Substitutions in a nanobody against a bacterial monooxygenase

The target, an antibiotic biosynthesis monooxygenase from Pseudomonadota, or possibly one domain of it: MTTMVTLEFPMKDGMQSGFLELLGGALADTRAFDGCIKVETFSETDGSSVLLVEHWKSRKHQEAYFQWRIETGLVALIEPYMAGAPITKYYEIRAE

The starting nanobody: EVQLVESGGGLVQAGGSLRLSCVASGITEPLLDIAWYRQPPGNERDWVATIQGTALWYADSVKGRFTVSRDNAKNTLYLQMNSLEPEDTATYYCWDRDRDIWGQGTLVTVSS

Computed backbone of the complex, before any changes:
Amino acid sequence: MTTMVTLEFPMKDGMQSGFLELLGGALADTRAFDGCIKVETFSETDGSSVLLVEHWKSRKHQEAYFQWRIETGLVALIEPYMAGAPITKYYEIRAE
Amino acid sequence: EVQLVESGGGLVQAGGSLRLSCVASGITEPLLDIAWYRQPPGNERDWVATIQGTALWYADSVKGRFTVSRDNAKNTLYLQMNSLEPEDTATYYCWDRDRDIWGQGTLVTVSS
């Protein structure tokens, strides 16, 4: 079942722009990963966070992707930008 | 009712160590996304460390000195604090993100 996923990255002061640049280099692999349908990037206007809105074929596909990122060094790569751990939420797509 | 209780705080000299515990009660599932925060006197609550599944995240100010770990059988989160500095003085809280529950805090005072 197609799942919408939000992934919020709390930003250290002044780090949003550099993080967005990092994402620009990384999201091609995200979009190519098995089960990824769509990824959109949003930046909080006060610089405090970056939000990814993702659509995946299933929650398990996104969990496998995120685990692969963790195993391949995501924490070390992005932790210098972060004011906290990333926040993931999973949503059912509704017809209303 | 789900509750988080921190313990292990106290007075310690600079350079010393403490281990904090955060025990969850009233839960039937493991603690998967749990964090430590701290509030220095007269200041806002600052993020310290998070464990998310197998991923460990640390604030710059504590990296290399603090270690977060989890014992799922005991529903307990630990914070091992080494090489303590006076700037580490704060009330330390654990937070279960999935349940949005905070503990009441444990005070750590680091003296010179």
């Amino acid at each position: 079942m197609t799942t919408m996923v939000t992934l919020e990255f709390p930003m250290k002061d002044g780090m949003q722009s550099g993080f967005l640049e990092l994402l620009g280099g990384a999201l091609a692999d995200t979009r190519a990963f098995d089960g990824c349908i769509k990824v959109e990037t949003f930046s909080e206007t006060d610089g405090s966070s970056v939000l990814l809105v993702e659509h995946w074929k299933s929650r398990k596909h996104q969990e496998a992707y995120f685990q692969w990122r963790i195993e391949t060094g995501l924490v070390a790569l992005i932790e210098p930008y972060m004011a906290g751990a990333p926040i993931t939420k999973y949503y059912e797509i509704r017809a209303e | 009712e789900v509750q988080l209780v921190e313990s292990g705080g106290g007075l310690v000299q600079a350079g010393g160590s403490l281990r904090l515990s955060c025990v969850a009660s009233g839960i039937t599932e493991p603690l998967l996304d749990i964090a430590w925060y701290r509030q220095p006197p007269g200041n806002e609550r600052d993020w310290v460390a998070t464990i998310q599944g197998t991923a460990l995240w640390y604030a710059d100010s504590v990296k290399g000195r603090f270690t977060v770990s989890r014992d799922n059988a005991k529903n307990t989160l630990y914070l091992q604090m080494n090489s303590l500095e006076p700037e580490d003085t704060a009330t330390y809280y654990c937070w279960d993100r999935d349940r949005d529950i905070w503990g009441q805090g444990t005070l750590v005072t680091v003296s010179s």

The site takes in a helical stretch of the target, a loop running through Ala85 and Pro86, and the strand that follows. The nanobody meets it mainly with CDR2, helped by CDR3 and the framework. At the edge, nanobody Asp60 and Lys63 form salt bridges with target Lys12 and Glu79. Residues are numbered sequentially along each chain, without an antibody numbering scheme.

All structures and binding changes here are computed by a model, and none is measured. Each trial is compared with the baseline, the best design so far, and its substitutions are dropped unless noted as kept.

1. Gln52, in the nanobody's CDR2, hydrogen-bonds to the backbone of target Pro86. Is predicted binding preserved, improved or reduced following Gln52→Pro? Greatly reduced. The model finds no convincing way to seat the variant. Proline cannot donate a hydrogen bond and also constrains the backbone, and either could unsettle CDR2.

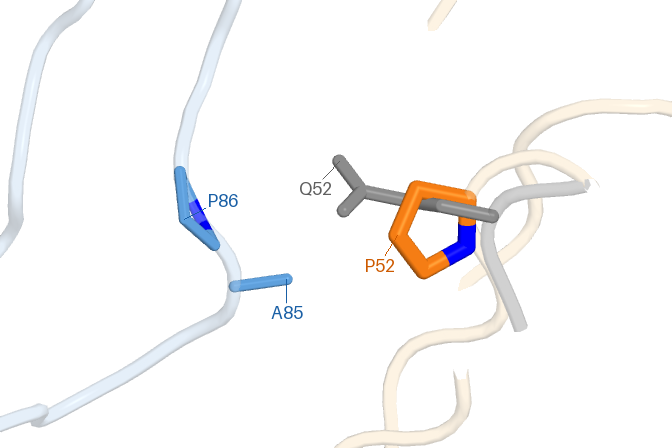
Gln52→Pro laid onto the earlier design's pose near target Ala85 and Pro86, with the old side chain gray, the new one orange and target residues blue. In every panel, a dashed line is a polar contact in that particular model; a bond that most other predictions lack is treated as absent in the text.

2. Arg97, in CDR3, rests against target Ile87 and hydrogen-bonds to the backbone of Thr88. How does Arg97→Lys fare against the baseline? About equally, by prediction. Lysine keeps the hydrogen bond and loses the Ile87 contact, so one long, positive side chain seems about as suitable as the other.

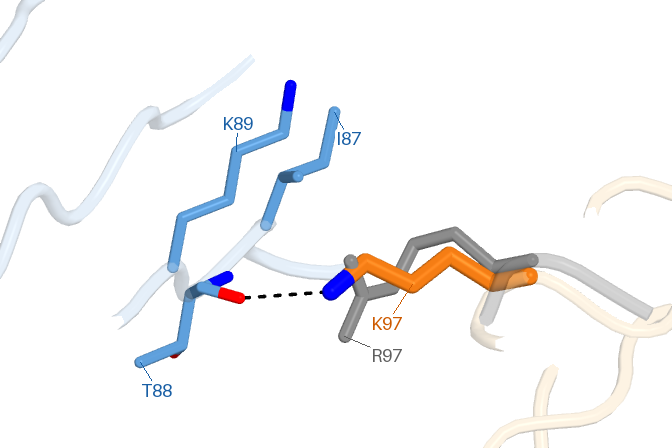
Arg97→Lys beside target Ile87, Thr88 and Lys89.

3. Does Arg97→Gln, at the same spot by target Ile87 and Thr88, make a better or a worse binder? A better one, as modelled, and it becomes the baseline. Glutamine lies against Ile87 but lacks the Thr88 bond, so added contacts do not explain the gain. Shedding a positive charge near target Lys89 may help.

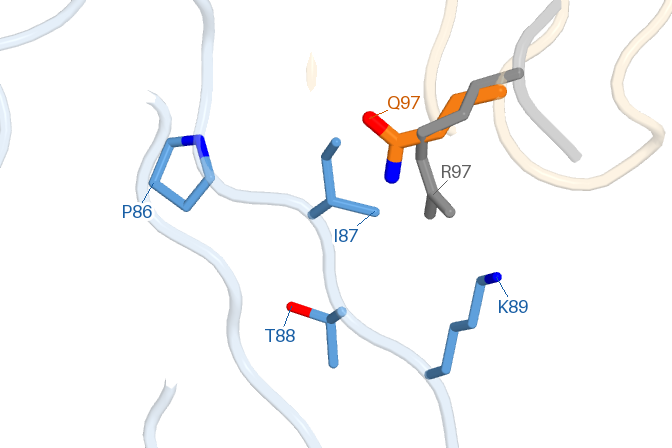
Arg97→Gln along the target segment from Pro86 to Lys89.

4. Trp57, in CDR2, spreads across target Val75, Ile78, Glu79, Ala85 and Pro86. Is Trp57→Val expected to improve, impair or maintain binding? It likely impairs it severely, and no reliable complex emerges. Valine is hydrophobic too, but is probably far too small to bridge the helix and loop as the indole ring does.

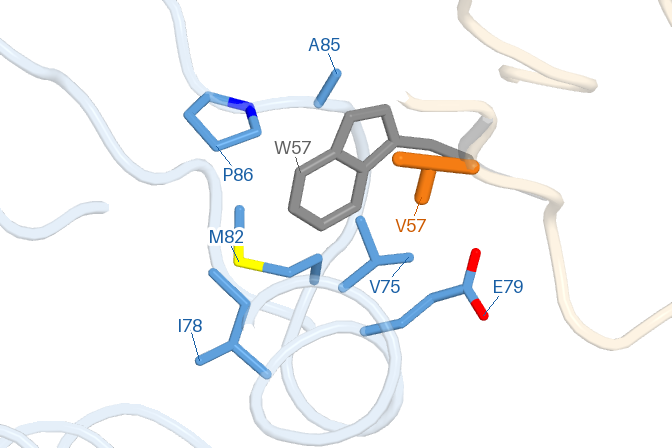
Trp57→Val laid onto the earlier pose, near target Val75, Ile78, Glu79 and Pro86.

5. Neither Leu32 in CDR1 nor Gly53 in CDR2 has a steady contact with the target. Does Leu32→Asp/Gly53→Tyr disrupt association? No, predicted association is promoted, and both substitutions are kept. Tyr53 settles against target Phe66, Gln67 and Ile70, while Asp32 stays clear of the interface. Nanobody Gln52 also reaches Phe66, Trp47 reaches Ala85 and Gln97 bonds to the Thr88 backbone, though Tyr58 loses a backbone hydrogen bond to Glu79. A ring covering the helix is the likelier source of the gain, but the two substitutions are not tested apart.

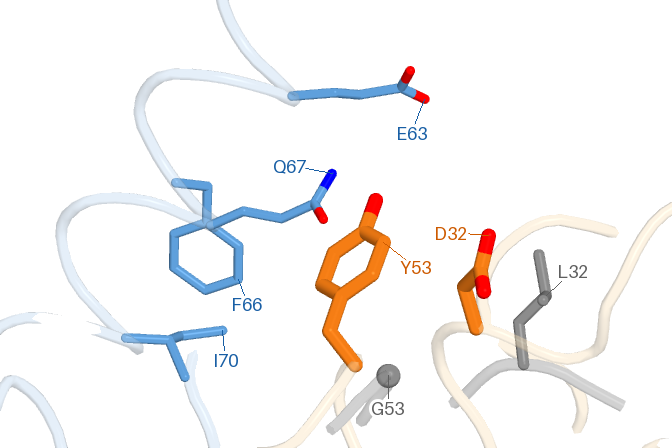
Leu32→Asp/Gly53→Tyr, with target Glu63, Phe66, Gln67 and Ile70.

6. Thr50, in CDR2, touches target Ala85, and Asp98, in CDR3, now forms a salt bridge with target Arg59. What does Thr50→Asn/Asp98→Tyr do to predicted affinity? It reduces it. Asn50 still touches Ala85, but nanobody Trp47 no longer does. Tyr98 trades the salt bridge for contact with target Thr88 and Tyr90. A more polar residue beside Ala85 could be the cost, as could the tyrosine.

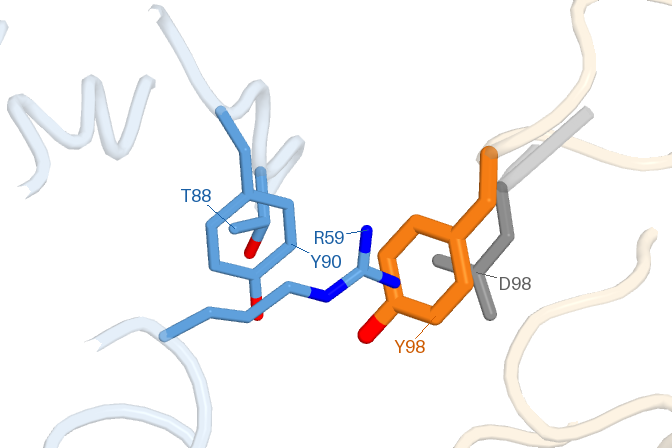
Asp98→Tyr among target Arg59, Thr88 and Tyr90.

7. Tyr53 covers target Phe66, Gln67 and Ile70, whereas Arg99 in CDR3 has no lasting contact. Is modelled binding preserved, improved or reduced following Tyr53→Arg/Arg99→Tyr? Reduced. Arg53 only grazes target Glu63, Tyr99 finds no steady partner, and Asp98 loses its bridge to Arg59. Small gains by nanobody Thr54, Trp57 and Tyr58 do not compensate. Uncovering the helix is a plausible cause, although a contribution from position 99 cannot be excluded.

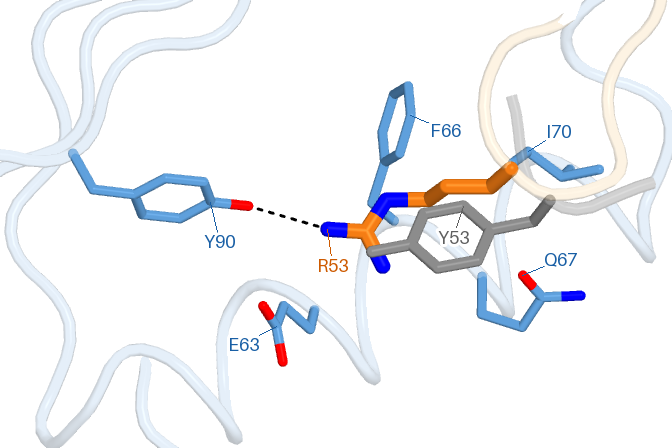
Tyr53→Arg near target Glu63, Phe66, Gln67 and Ile70.

8. Asp98 is still paired with target Arg59. How does Asp98→Phe fare against the baseline? It is predicted to fare better, and it is carried forward. Phe98 leans on target Tyr90, and nanobody Trp57 extends its reach to Leu74. Contact between aromatic rings may be worth more here than a salt bridge competing with water. The result also casts suspicion on Asn50 in trial 6, though the tyrosine's hydroxyl remains a possible cause there.

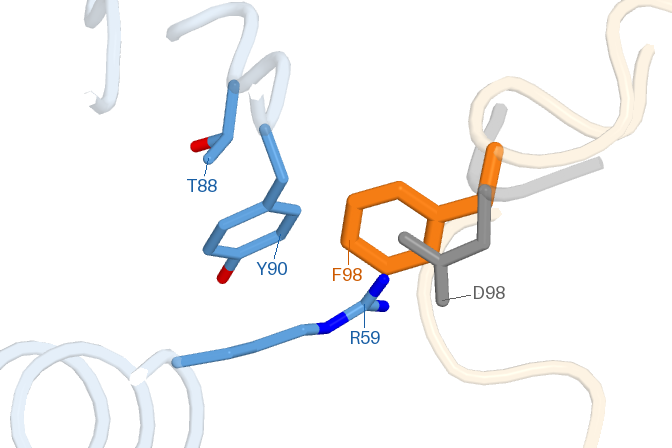
Asp98→Phe with target Arg59, Thr88 and Tyr90.

9. Tyr53 and Ala55, both in CDR2, share target Ile70, and Tyr53 also touches Phe66 and Gln67. Does Tyr53→Phe/Ala55→Gly make a better or a worse binder? A much worse one by prediction, with no dependable binding arrangement. Only a hydroxyl and a methyl group are removed. Glycine may loosen the loop and uncover Ile70, or the hydroxyl may matter, and this trial cannot separate the two.

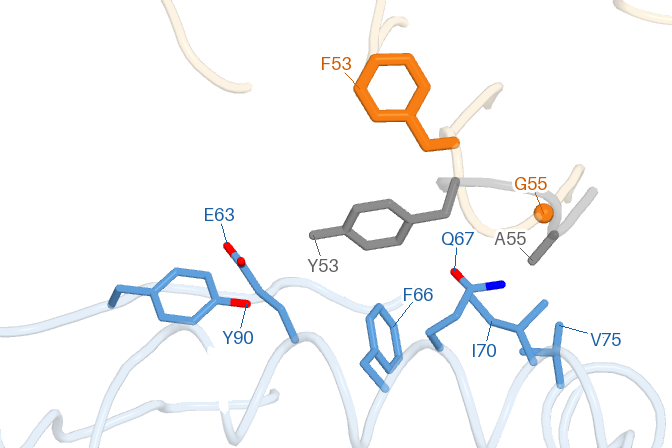
Tyr53→Phe/Ala55→Gly, with target residues including Phe66, Gln67 and Ile70.

10. Gln97 touches target Ile87 and bonds to the Thr88 backbone. Is Gln97→Arg, which restores the original residue, expected to improve, impair or maintain binding? It likely impairs it greatly. Arginine lies on Ala85 and Ile87 and bonds to the Pro86 backbone instead. Nanobody Tyr53 and Thr54 gain hydrogen bonds to Glu63 and Gln67, while Trp57 loses Leu74. As in trial 3, a neutral amide seems to suit this strand better than a long cation.

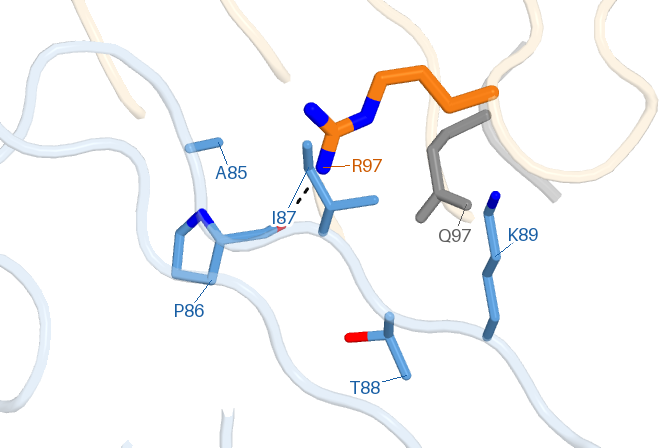
Gln97→Arg along target Ala85 to Lys89.

11. Tyr53 lies on target Phe66, Gln67 and Ile70. Does Tyr53→His disrupt association? Yes, predicted association is weakened. Histidine keeps Phe66 and Ile70 but no longer rests on Gln67, which takes a hydrogen bond from nanobody Thr54. The smaller, more polar ring probably covers the helix less well.

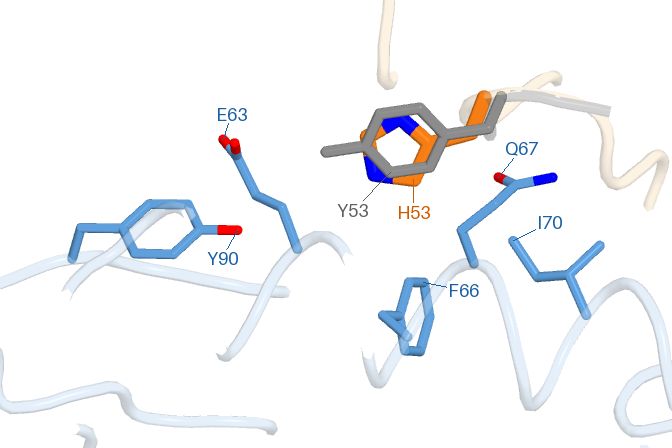
Tyr53→His facing target Phe66, Gln67 and Ile70.

12. Gln97 combines contact with target Ile87 and a hydrogen bond to the Thr88 backbone. What does Gln97→Met do to computed affinity? It lowers it. Methionine touches both residues but makes no hydrogen bond. Being uncharged is apparently not enough, and the strand's backbone seems to favor a polar partner.

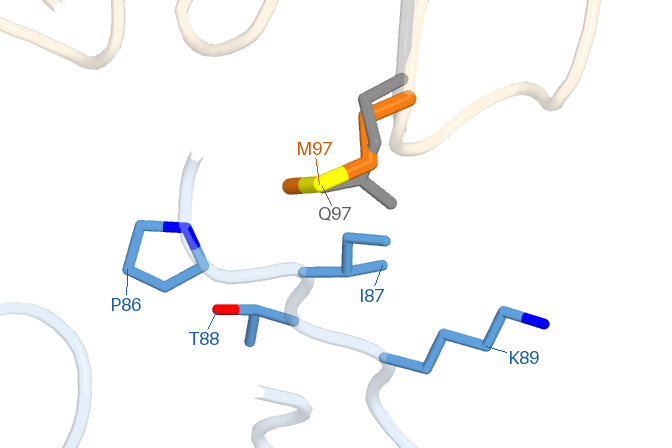
Gln97→Met beside target Pro86, Ile87, Thr88 and Lys89.

13. Phe98 leans on target Tyr90. Is predicted binding preserved, improved or reduced following Phe98→Lys? Reduced. Lysine forms a salt bridge with target Glu63 but sits close to the like charge of Arg59, and nanobody Trp57 slips off Leu74. Repulsion and the lost ring contact probably outweigh the new pairing.

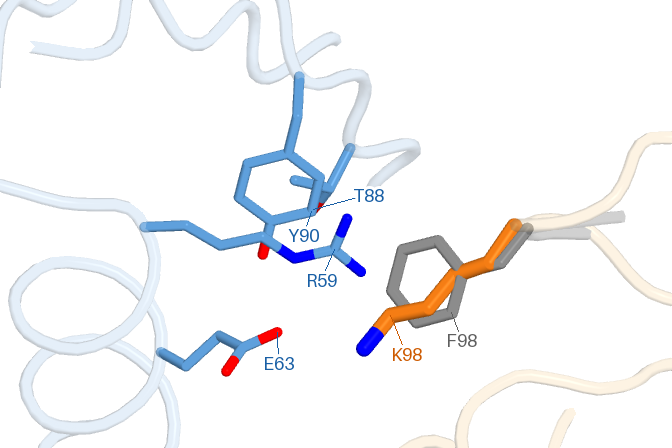
Phe98→Lys among target Arg59, Glu63, Thr88 and Tyr90.

14. Gln52 touches target Phe66 and bonds to the Pro86 backbone. How does Gln52→Tyr fare against the baseline? Far worse, in the model. Tyr52 keeps the Phe66 contact but loses the bond. Its neighbor Tyr53 leaves Phe66, Gln67 and Ile70 and hydrogen-bonds to Glu63 instead. The bulky ring appears to displace that neighbor, and like proline it gives up the link to Pro86.

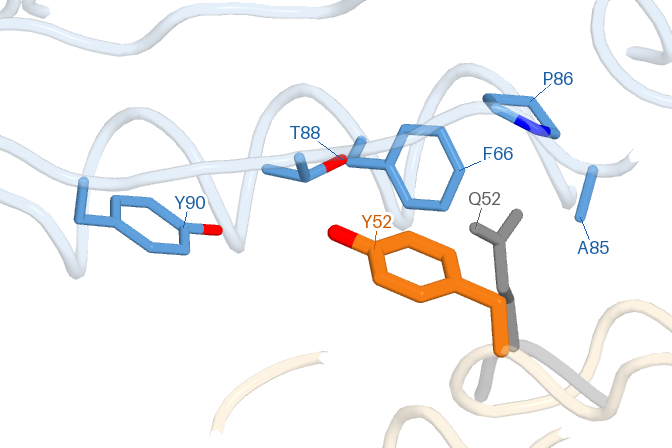
Gln52→Tyr near target Phe66, Ala85 and Pro86.

15. Trp57 now spans target Leu74, Val75, Ile78, Glu79, Ala85 and Pro86. Does Trp57→Arg make a better or a worse binder? A far worse one is predicted, and the model cannot place it with any certainty. Arginine could in principle pair with Glu79, but most of this patch is nonpolar and probably accommodates a charge poorly.

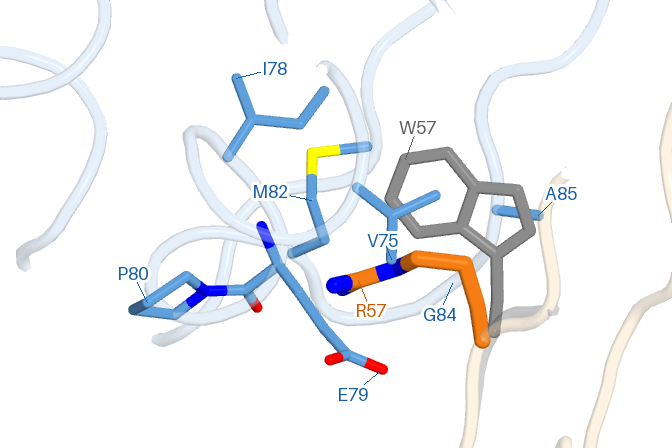
Trp57→Arg laid onto the earlier pose, near target Val75, Ile78, Glu79 and Ala85.

16. Is Trp57→Tyr, on the same patch between target helix and loop, expected to improve, impair or maintain binding? It likely impairs it sharply. Tyrosine retains only Val75, Ala85 and Pro86. Nanobody Tyr53 shifts from Gln67 and Ile70 toward Glu63, and Thr54 bonds to Gln67. A smaller ring with a polar tip seems to fit badly enough to disturb the rest of CDR2.

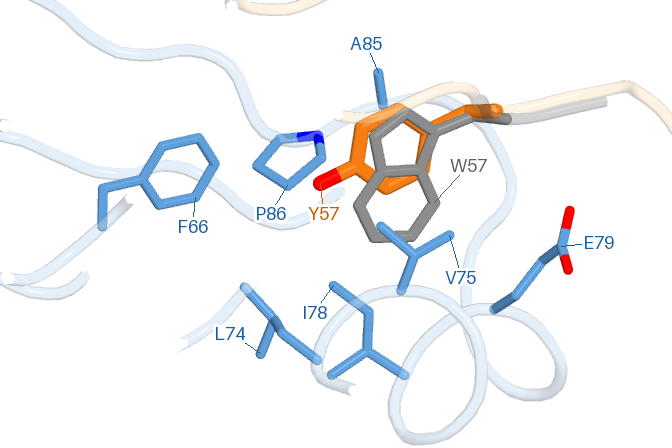
Trp57→Tyr with target residues including Leu74, Val75, Ile78, Ala85 and Pro86.

17. Does Trp57→Gln, again replacing the ring that reaches from target Leu74 to Pro86, disrupt association? Yes, predicted association is severely disrupted, and no trustworthy complex results. Glutamine can donate a hydrogen bond, as tryptophan can, but it lacks the broad nonpolar face that this patch appears to need.

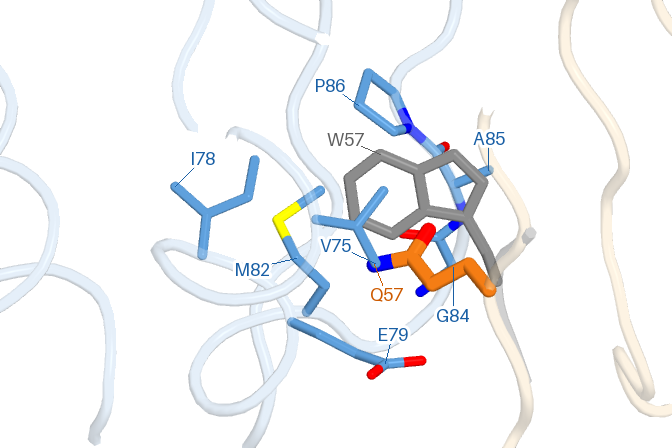
Trp57→Gln laid onto the earlier pose, near target Val75, Ile78, Ala85 and Pro86.

18. Tyr53 covers target Phe66, Gln67 and Ile70, and Phe98 touches Tyr90. What does Tyr53→Trp/Phe98→Glu do to predicted affinity? It reduces it. Trp53 holds Gln67 and Ile70, but neither it nor nanobody Gln52 reaches Phe66. Glu98 exchanges Tyr90 for a salt bridge with Arg59, much like the aspartate bettered in trial 8. Either substitution could account for the loss.

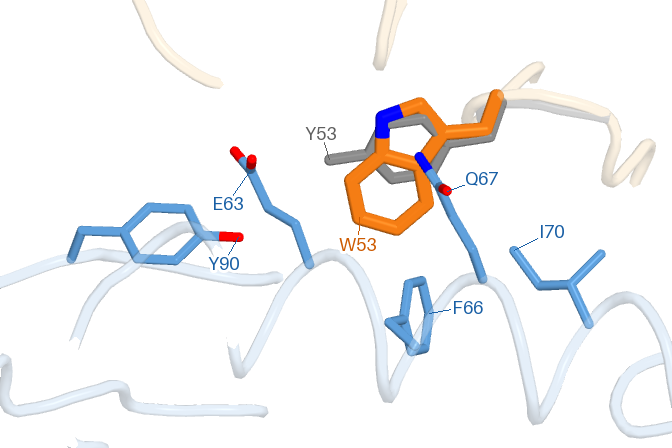
Tyr53→Trp near target Glu63, Phe66, Gln67 and Ile70.

19. Trp57 rests on target Leu74, Val75, Ile78, Glu79, Ala85 and Pro86. Is modelled binding preserved, improved or reduced following Trp57→Phe? Reduced, though less than with the other replacements here. Phenylalanine keeps Val75, Ile78, Ala85 and Pro86 but misses Leu74 and Glu79. A wholly nonpolar ring seems to have the right chemistry but too little reach.

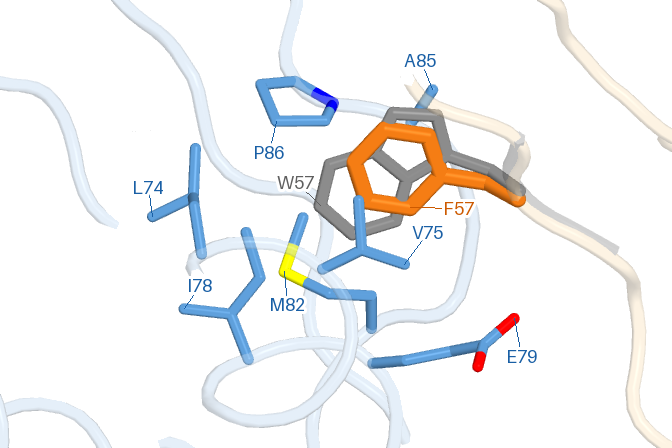
Trp57→Phe with target residues including Leu74, Val75, Ile78, Glu79 and Pro86.

The best design is the baseline from trial 8, carrying Leu32→Asp/Gly53→Tyr/Arg97→Gln/Asp98→Phe. It is predicted to bind far better than the starting nanobody, and its interface is modelled with confidence.

Its sequence: EVQLVESGGGLVQAGGSLRLSCVASGITEPLDDIAWYRQPPGNERDWVATIQYTALWYADSVKGRFTVSRDNAKNTLYLQMNSLEPEDTATYYCWDQFRDIWGQGTLVTVSS

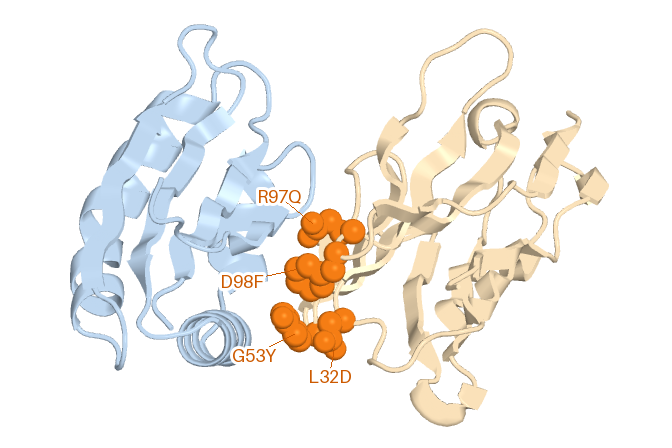
The whole final complex, with the target pale blue, the nanobody pale orange and side chains that differ from the start as orange spheres.

For this target, the predictions favor aromatic side chains on the nonpolar patches and neutral amides along the exposed backbone. Nanobody position 57 prefers tryptophan, whose broad ring spans from target Leu74 and Val75 to Pro86. Position 53 does best with tyrosine against Phe66, Gln67 and Ile70, although only histidine is tried as a lone replacement. Position 98 favors phenylalanine against Tyr90. Glutamine suits positions 52 and 97, where it bonds to the backbones of Pro86 and Thr88.

Around this core, nanobody Trp47, Thr50 and Ala55 add nonpolar contacts, and Tyr58, Asp60 and Lys63 add polar ones. None is varied alone, so their individual worth is unknown, as is that of Asp32.

The predictions argue against smaller or more polar residues at 57, proline or a bulky ring at 52, a positive charge or methionine at 97, and giving up the ring at 98 for a salt bridge.